Antibody substitutions against a Gp49-like protein

The target is the phage derived protein Gp49-like (DUF891).

Target sequence: MADRKKSRRKPEHIDIISDVGWTVELEPEVEEWLDTLSPKEFALTLPHIERLAEQGNRLRMPASKPLGDGLFELRFDLGPVAQRVPFFFTTGRRIVLLTVFHKQRMNERTEINRARATMARCIDEGHTAEED

Starting antibody Fv, numbered sequentially along each chain: VH: QVQLVQSGAEVKKPGASVKVSCKGSGYTSTLYIIHWVRQAPGQRLEWIGEIVPLINIKKYNQKFKGRVTLTVDISASTAYMELSSLRSEDTAVYYCARHDFISRDDWKEIWGQGTLVTVSS VL: DVVMTQSPLSLPVTPGEPASISCRSSQSLLSIYGNTDLNWYLQKPGQSPQLLIYGVSNRASGVPDRFSGSGSGTDFTLKISRVEAEDVGVYYCMQTSFTPSTFGQGTKVEIK

Predicted complex (target, then binder):
Amino acid sequence: MADRKKSRRKPEHIDIISDVGWTVELEPEVEEWLDTLSPKEFALTLPHIERLAEQGNRLRMPASKPLGDGLFELRFDLGPVAQRVPFFFTTGRRIVLLTVFHKQRMNERTEINRARATMARCIDEGHTAEED
Amino acid sequence: QVQLVQSGAEVKKPGASVKVSCKGSGYTSTLYIIHWVRQAPGQRLEWIGEIVPLINIKKYNQKFKGRVTLTVDISASTAYMELSSLRSEDTAVYYCARHDFISRDDWKEIWGQGTLVTVSS
Amino acid sequence: DVVMTQSPLSLPVTPGEPASISCRSSQSLLSIYGNTDLNWYLQKPGQSPQLLIYGVSNRASGVPDRFSGSGSGTDFTLKISRVEAEDVGVYYCMQTSFTPSTFGQGTKVEIK
């Protein structure tokens, strides 16, 4: 079956489906980051993503922080690391996780700007999980 | 109660494919990882790959990339490992193992009984 | 790939006495998240592997407290304080900090 030759330009997206929820899509950076986690680190991370998928725009501080202009930030601790995952809501009840960074005072503005650039590209491309 | 049951032994010729199934029962969690590991006669355990069904993330040992496909039928609680282009050195017992994320402090890992795949001309 | 090296490869023991198995990794298993994902398994004769220790030192559910794990960085140890006849089999260390996950060669523990 086939399918095979899917376009190389379209990264693979991973959908999280919940009973009442939102579909979560991952930009390639986020997918690659998840691939670097050990099984234990992944087990500690996944519930935060699942909760976001279930609650969507009802998820509040400290777990979700609005960053303005439609950008939000998923927040949690992974061991000693204050993990941050910028995201936005888009059509079709979809949430797109854009980038990943560790909270550090000196880097935060740069990371937010990088997340906004990624969001802009996602919107221009009509980004969604690839379905064929 | 909680168990993984794998499909039966297979004898294959070089160049063929094999698809091993791993059916779970007694589980109530949707947050889990399925690992696949093999053991050739007299050899150490060798990790093949893993899949997290909820979010469809897959990791493969690069040794097998291009020849291994991991899938899960969530509704049937059954994971599959398909290995193509079989060679005699793929003769091994293939195991599935399931790691459930029951709680932050209660980790369980259960192994299937193993499936012997014999590749011979 | 991270190479895992066990020592000894064969360990004859007298019941009631302690046993110790060493495992070394070719690079540090400590992640930036503070985890060291080093597990120990026992494969009894004719059986599937079973998890004994995860994350260096945490006993899996149902594992007797005579089993303990320790270590950090690249050097790890499994200890059995008093070996029992049911403890025979092949012990493997496994790292899951890096993809691909890799196993040591195995240490065969048998009653002498």

All structures and outcomes here are computed predictions, and none has been confirmed by experiment.

With the starting antibody as the template, what do heavy-chain Leu31Gln and light-chain Tyr33Ala do? The leucine touches target Leu46 and Glu50, while the tyrosine hydrogen-bonds to target Trp33 and lies against Leu37, Glu41, Leu78 and Val81.

Prediction: The mutant is expected to bind more weakly and cannot be placed reliably. Both substitutions remove nonpolar surface, so either could be responsible.

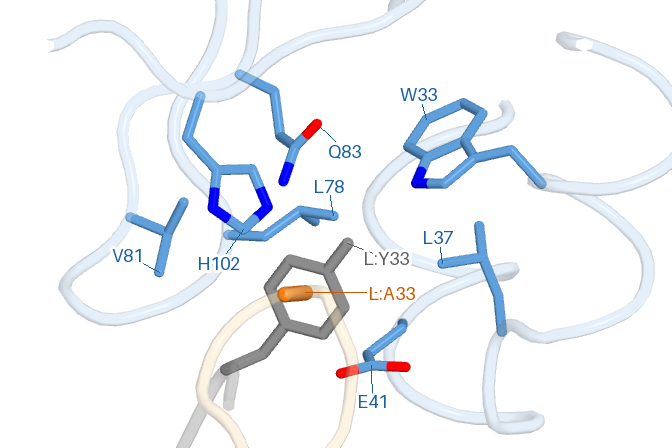
Light-chain Tyr33Ala, with the old side chain gray, the new one orange, and target residues including Trp33, Leu37 and Glu41 blue. Here and below, any dashes link polar atoms that lie close in one sampled model; the text follows the consensus of the predictions, so the two can differ.

What if light-chain Tyr33Asp accompanies heavy-chain Leu54Phe, at a leucine that only grazes target residues such as Ile16 and Leu46?

Prediction: The pair is damaging, with no dependable pose. Aspartate may be repelled by target Glu41, though the phenylalanine could also contribute.

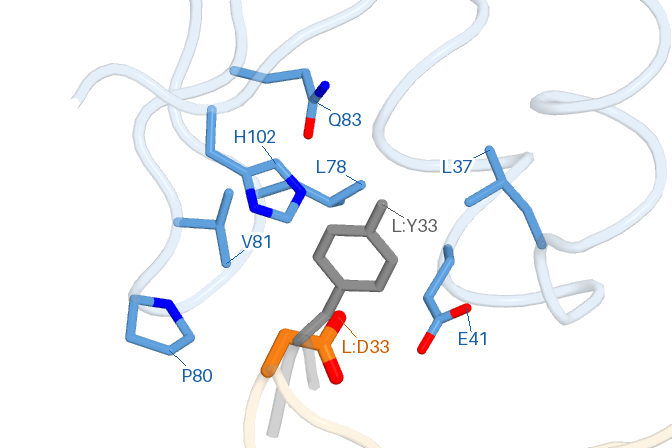
Light-chain Tyr33Asp overlaid on the template's pose, near target Leu37, Glu41 and Leu78.

How does light-chain Tyr33Ala fare alone, removing the ring and hydroxyl that meet the target?

Prediction: Modelled binding weakens and the placement is uncertain. Losing the tyrosine is enough to do harm, probably because a methyl group cannot cover the same patch.

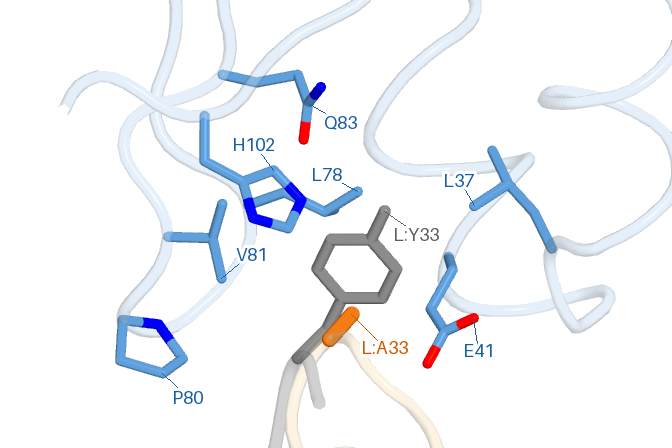
Light-chain Tyr33Ala overlaid on the template's pose, near target Leu37, Leu78 and Val81.

What about light-chain Tyr33Leu with heavy-chain Ile33Glu, where the isoleucine rests on target Pro39?

Prediction: This mutant is damaging and yields no trustworthy structure. Leucine cannot make the tyrosine's hydrogen bond, and glutamate puts charge beside a nonpolar ring; either might explain the loss.

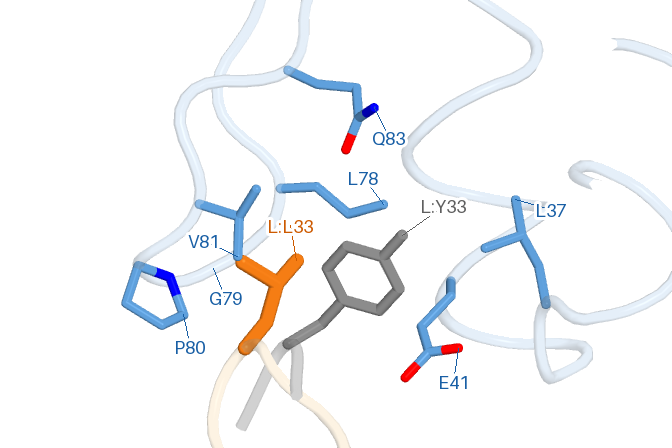
Light-chain Tyr33Leu overlaid on the template's pose, near target Leu37, Glu41 and Leu78.

What follows from light-chain Tyr33Trp and Asn35His? Both original residues touch target Glu41, the asparagine with a hydrogen bond.

Prediction: Weaker binding is expected, and the new contacts are unresolved. Two larger side chains may fit poorly around that glutamate.

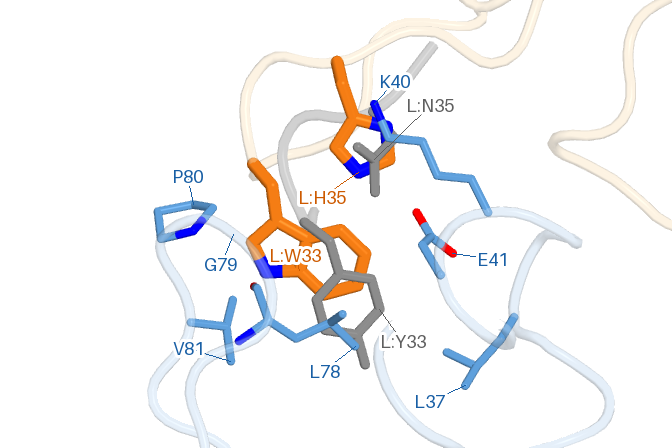
Light-chain Tyr33Trp and Asn35His overlaid on the template's pose, near target Lys40, Glu41 and Leu78.

Heavy-chain Lys59 hydrogen-bonds to the backbone of target Asp35 and Leu37. What does Lys59Tyr do?

Prediction: It is damaging, leaving the pose in doubt. A flexible lysine suits backbone carbonyls at a helix end, and a rigid ring probably cannot reach both.

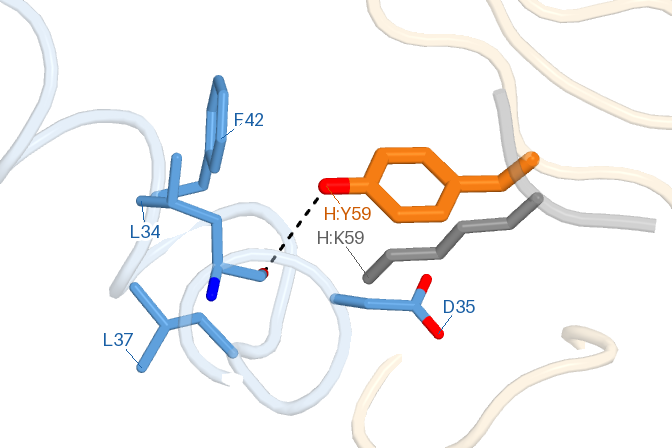
Heavy-chain Lys59Tyr beside target Leu34, Asp35, Leu37 and Phe42.

Light-chain Thr96 sits against target Pro39. How does Thr96Phe compare?

Prediction: Computed binding is weaker, without a reliable placement. The space beside the proline may be too small for a phenyl ring.

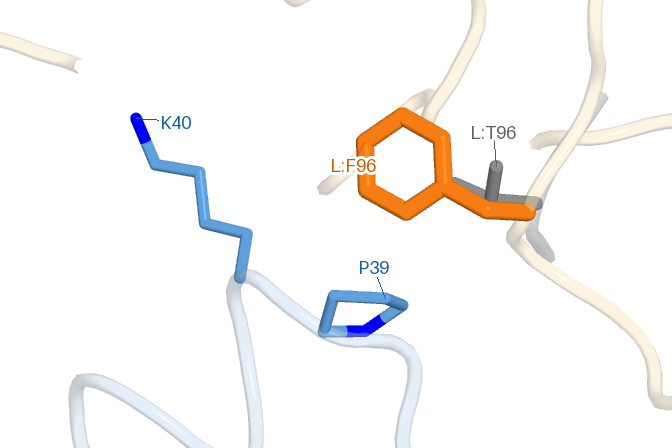
Light-chain Thr96Phe beside target Pro39 and Lys40.

What does light-chain Tyr33Asp do alone, at the tyrosine's contact with target Leu37, Glu41, Leu78 and Val81?

Prediction: It is damaging, and no clear pose emerges. A short, acidic side chain seems ill suited to a largely nonpolar patch that already holds a negative charge.

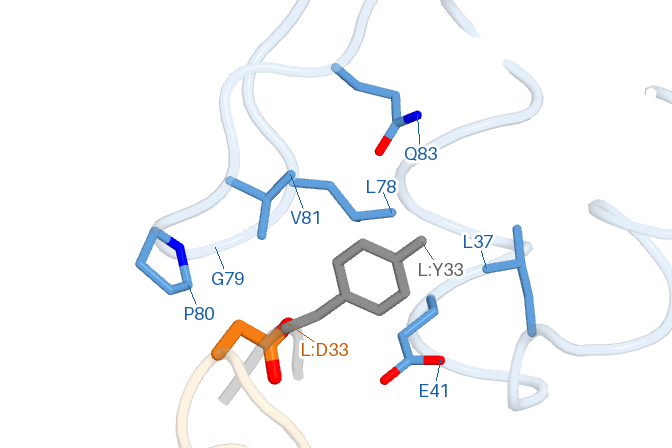
Light-chain Tyr33Asp overlaid on the template's pose, near target Glu41, Leu78 and Val81.

What happens with heavy-chain Ile57Phe and Arg104Pro? The isoleucine touches target Ile14, Leu34 and Phe42, and the arginine touches target Leu44.

Prediction: The mutant is expected to bind much more tightly and becomes the template. The phenylalanine meets target Leu34, Asp35 and Phe42, the proline keeps the Leu44 contact, and heavy-chain Phe101 reaches target Leu46. Aromatic packing, a stiffer loop or both may account for the gain.

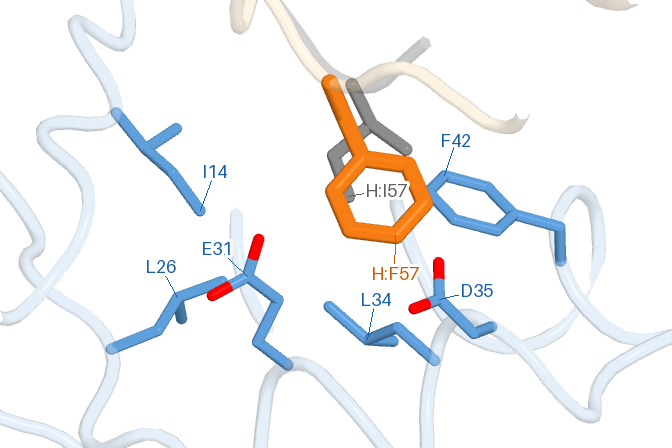
Heavy-chain Ile57Phe beside target Leu34, Asp35 and Phe42.

How do heavy-chain Asn56His and light-chain Asp37His fare? The asparagine just brushes target Glu12, while the aspartate hydrogen-bonds to target Ser38, close to the like charge of Glu41.

Prediction: They are severely damaging, with no credible pose. Disturbing the Ser38 bond may outweigh any relief of repulsion, although neither substitution is tested alone.

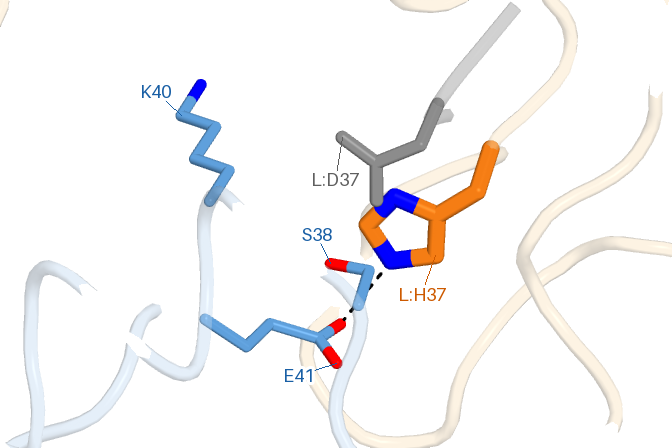
Light-chain Asp37His beside target Ser38, Lys40 and Glu41.

Heavy-chain Ile55 lies against target Phe42 and Leu46. What does Ile55Val do?

Prediction: It is advantageous and is carried forward. Valine keeps both contacts, adds target Ile14 and Ile16, and forms a backbone hydrogen bond with Asp15. Among other gains and losses, heavy-chain Asp105 forms a salt bridge with target Lys40. The shorter side chain may let its loop settle closer.

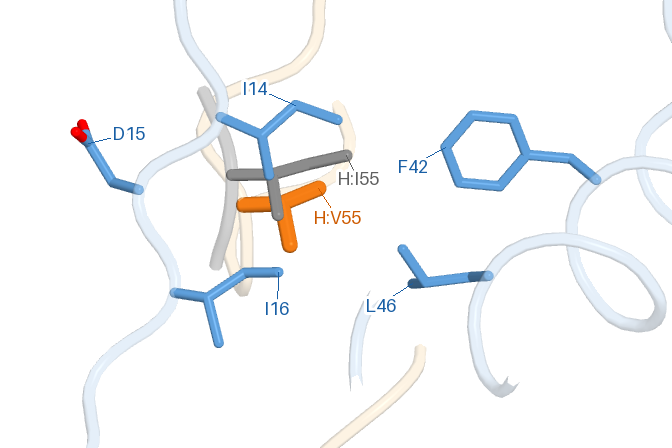
Heavy-chain Ile55Val beside target Ile14, Asp15, Ile16, Phe42 and Leu46.

Light-chain Ser97 only skims target Thr36 and Ser38. What does Ser97Thr change?

Prediction: It is tolerated, with no real difference, and the template keeps serine. Threonine makes equally faint contact, which probably explains the indifference.

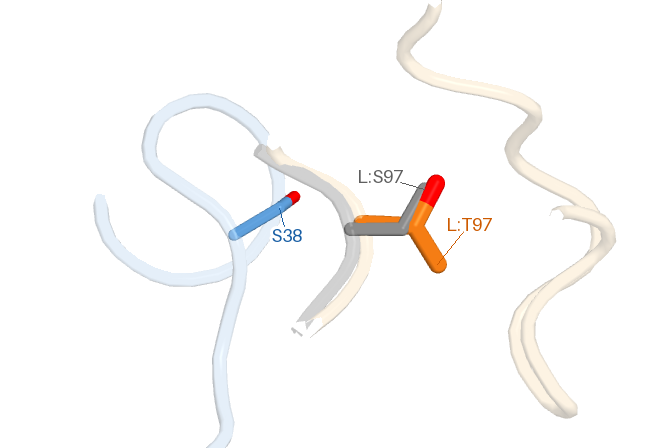
Light-chain Ser97Thr beside target Ser38.

What about light-chain Tyr33Phe and Thr99Ser? The tyrosine hydrogen-bonds to target Trp33, and the threonine to the backbone of target Asp35.

Prediction: Modelled binding is weaker. Phenylalanine preserves the ring's packing, but both hydrogen bonds disappear, suggesting that at least one of them matters.

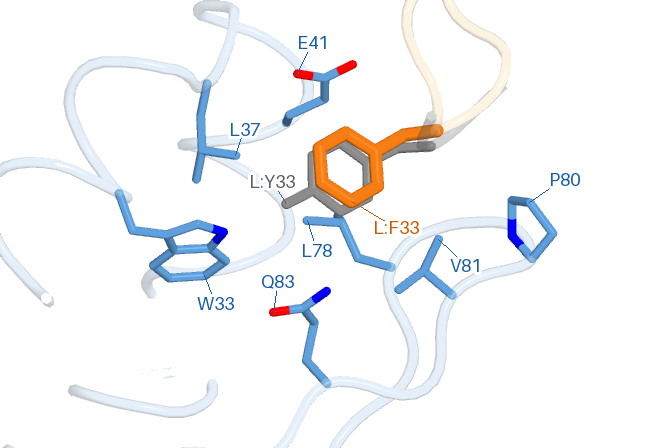
Light-chain Tyr33Phe beside target Trp33, Leu37, Glu41 and Leu78.

What if the same two hydrogen-bonding residues change through light-chain Tyr33Thr and Thr99Arg?

Prediction: The result is strongly damaging. Arginine retains the bond to target Asp35 and threonine bonds to target Glu41, but the tyrosine's other contacts vanish and the pose shifts. Uncovering the nonpolar patch is a plausible cause, as is the arginine's bulk.

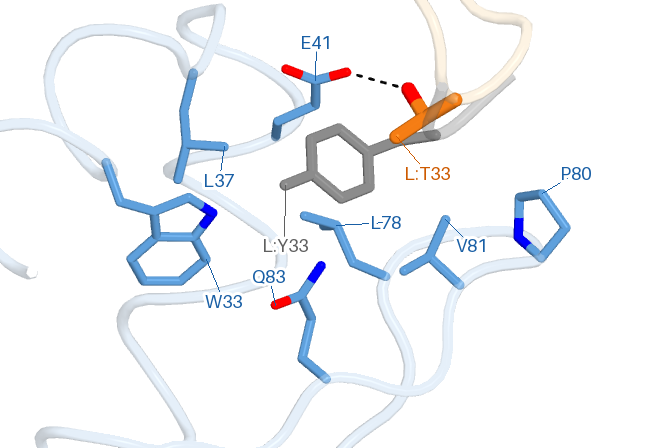
Light-chain Tyr33Thr beside target Trp33, Glu41, Leu78 and Val81.

What do heavy-chain His99Leu and light-chain Thr96Ala do around target Pro39, which the histidine scarcely reaches and the threonine rests against?

Prediction: The mutant is expected to bind more tightly and becomes the template. Both local contacts look much as before, but the pose shifts. Heavy-chain Thr30 gains a hydrogen bond to target Glu50, heavy-chain Leu31 trades target Ala43 for Leu46 and Pro47, and heavy-chain Val55 loses its bond to target Asp15. Less polar surroundings or more room for the proline may allow this reseating.

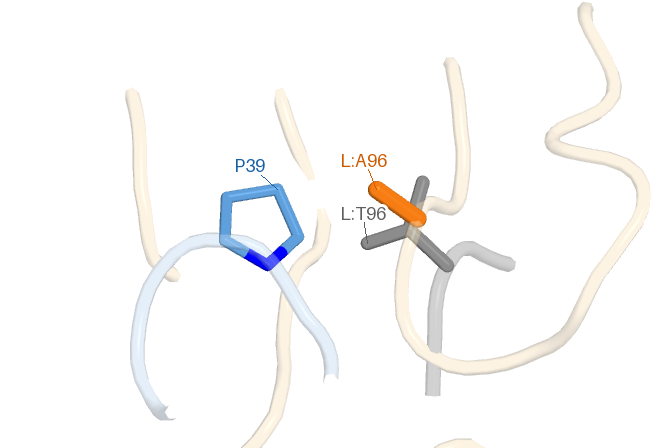
Light-chain Thr96Ala beside target Pro39.

Heavy-chain Phe101 contacts target Pro39, Phe42, Ala43 and Leu46. What does adding a hydroxyl through Phe101Tyr do?

Prediction: It is damaging. The tyrosine touches only target Ala43 and Leu44, and heavy-chain Pro104 loses its backbone bond to target Lys40 and its contact with Leu44. The hydroxyl probably displaces the ring from a nonpolar seat.

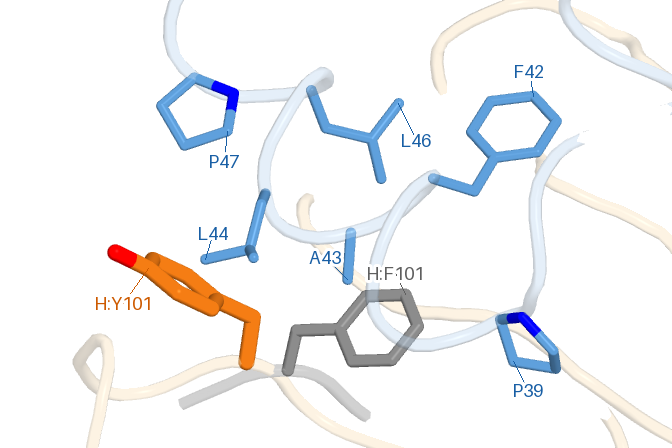
Heavy-chain Phe101Tyr beside target Pro39, Phe42, Ala43, Leu44 and Leu46.

How do heavy-chain Trp107Ile and light-chain Ala96Leu fare? The tryptophan covers target Pro39, Lys40 and Ala43, and the alanine also touches Pro39.

Prediction: Far weaker binding is expected. Isoleucine makes no lasting target contact, leucine still meets Pro39, and the pose shifts. Losing the broad ring and crowding the proline could both contribute.

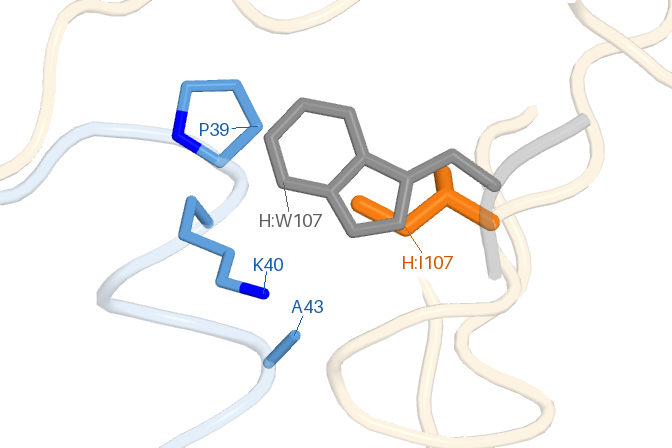
Heavy-chain Trp107Ile beside target Pro39, Lys40 and Ala43.

The best design overall carries heavy-chain Ile55Val, Ile57Phe, His99Leu and Arg104Pro with light-chain Thr96Ala. Its interface is modelled with confidence, and it is predicted to bind much more tightly than the starting antibody.

Final sequence: VH: QVQLVQSGAEVKKPGASVKVSCKGSGYTSTLYIIHWVRQAPGQRLEWIGEIVPLVNFKKYNQKFKGRVTLTVDISASTAYMELSSLRSEDTAVYYCARLDFISPDDWKEIWGQGTLVTVSS VL: DVVMTQSPLSLPVTPGEPASISCRSSQSLLSIYGNTDLNWYLQKPGQSPQLLIYGVSNRASGVPDRFSGSGSGTDFTLKISRVEAEDVGVYYCMQASFTPSTFGQGTKVEIK

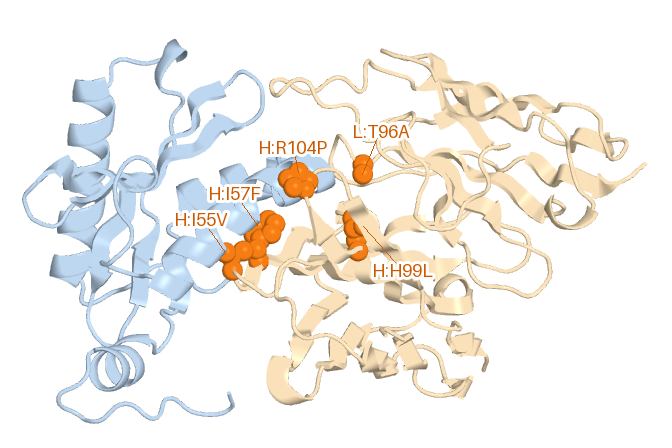
The final complex, with the target pale blue, the antibody pale orange, and side chains that differ from the start as orange spheres.

Against this target, the predictions favor nonpolar cover along the helix running from Pro39 to Glu50. Heavy-chain Phe57, Phe101 and Trp107 supply aromatic rings, supported by heavy-chain Leu31 and Leu54. Valine is preferred to isoleucine at heavy-chain position 55, and a small residue appears best at light-chain position 96. Heavy-chain Phe57 and Pro104 are supported only as a pair, as are heavy-chain Leu99 and light-chain Ala96.

They also favor keeping the polar contacts around the start of that helix. Light-chain Tyr33 offers both a ring and a hydrogen bond, and every mutant replacing it fares worse. Heavy-chain Lys59 and light-chain Thr99 bond to the target backbone, light-chain Asp37 to target Ser38, and light-chain Ser31 and Asn35 to target Glu41, while heavy-chain Asp105 pairs with target Lys40.

The predictions argue against small or acidic residues at light-chain position 33, bulk at light-chain position 96, and tyrosine at heavy-chain positions 59 and 101. Paired substitutions also suggest caution in replacing light-chain Asp37 or heavy-chain Trp107.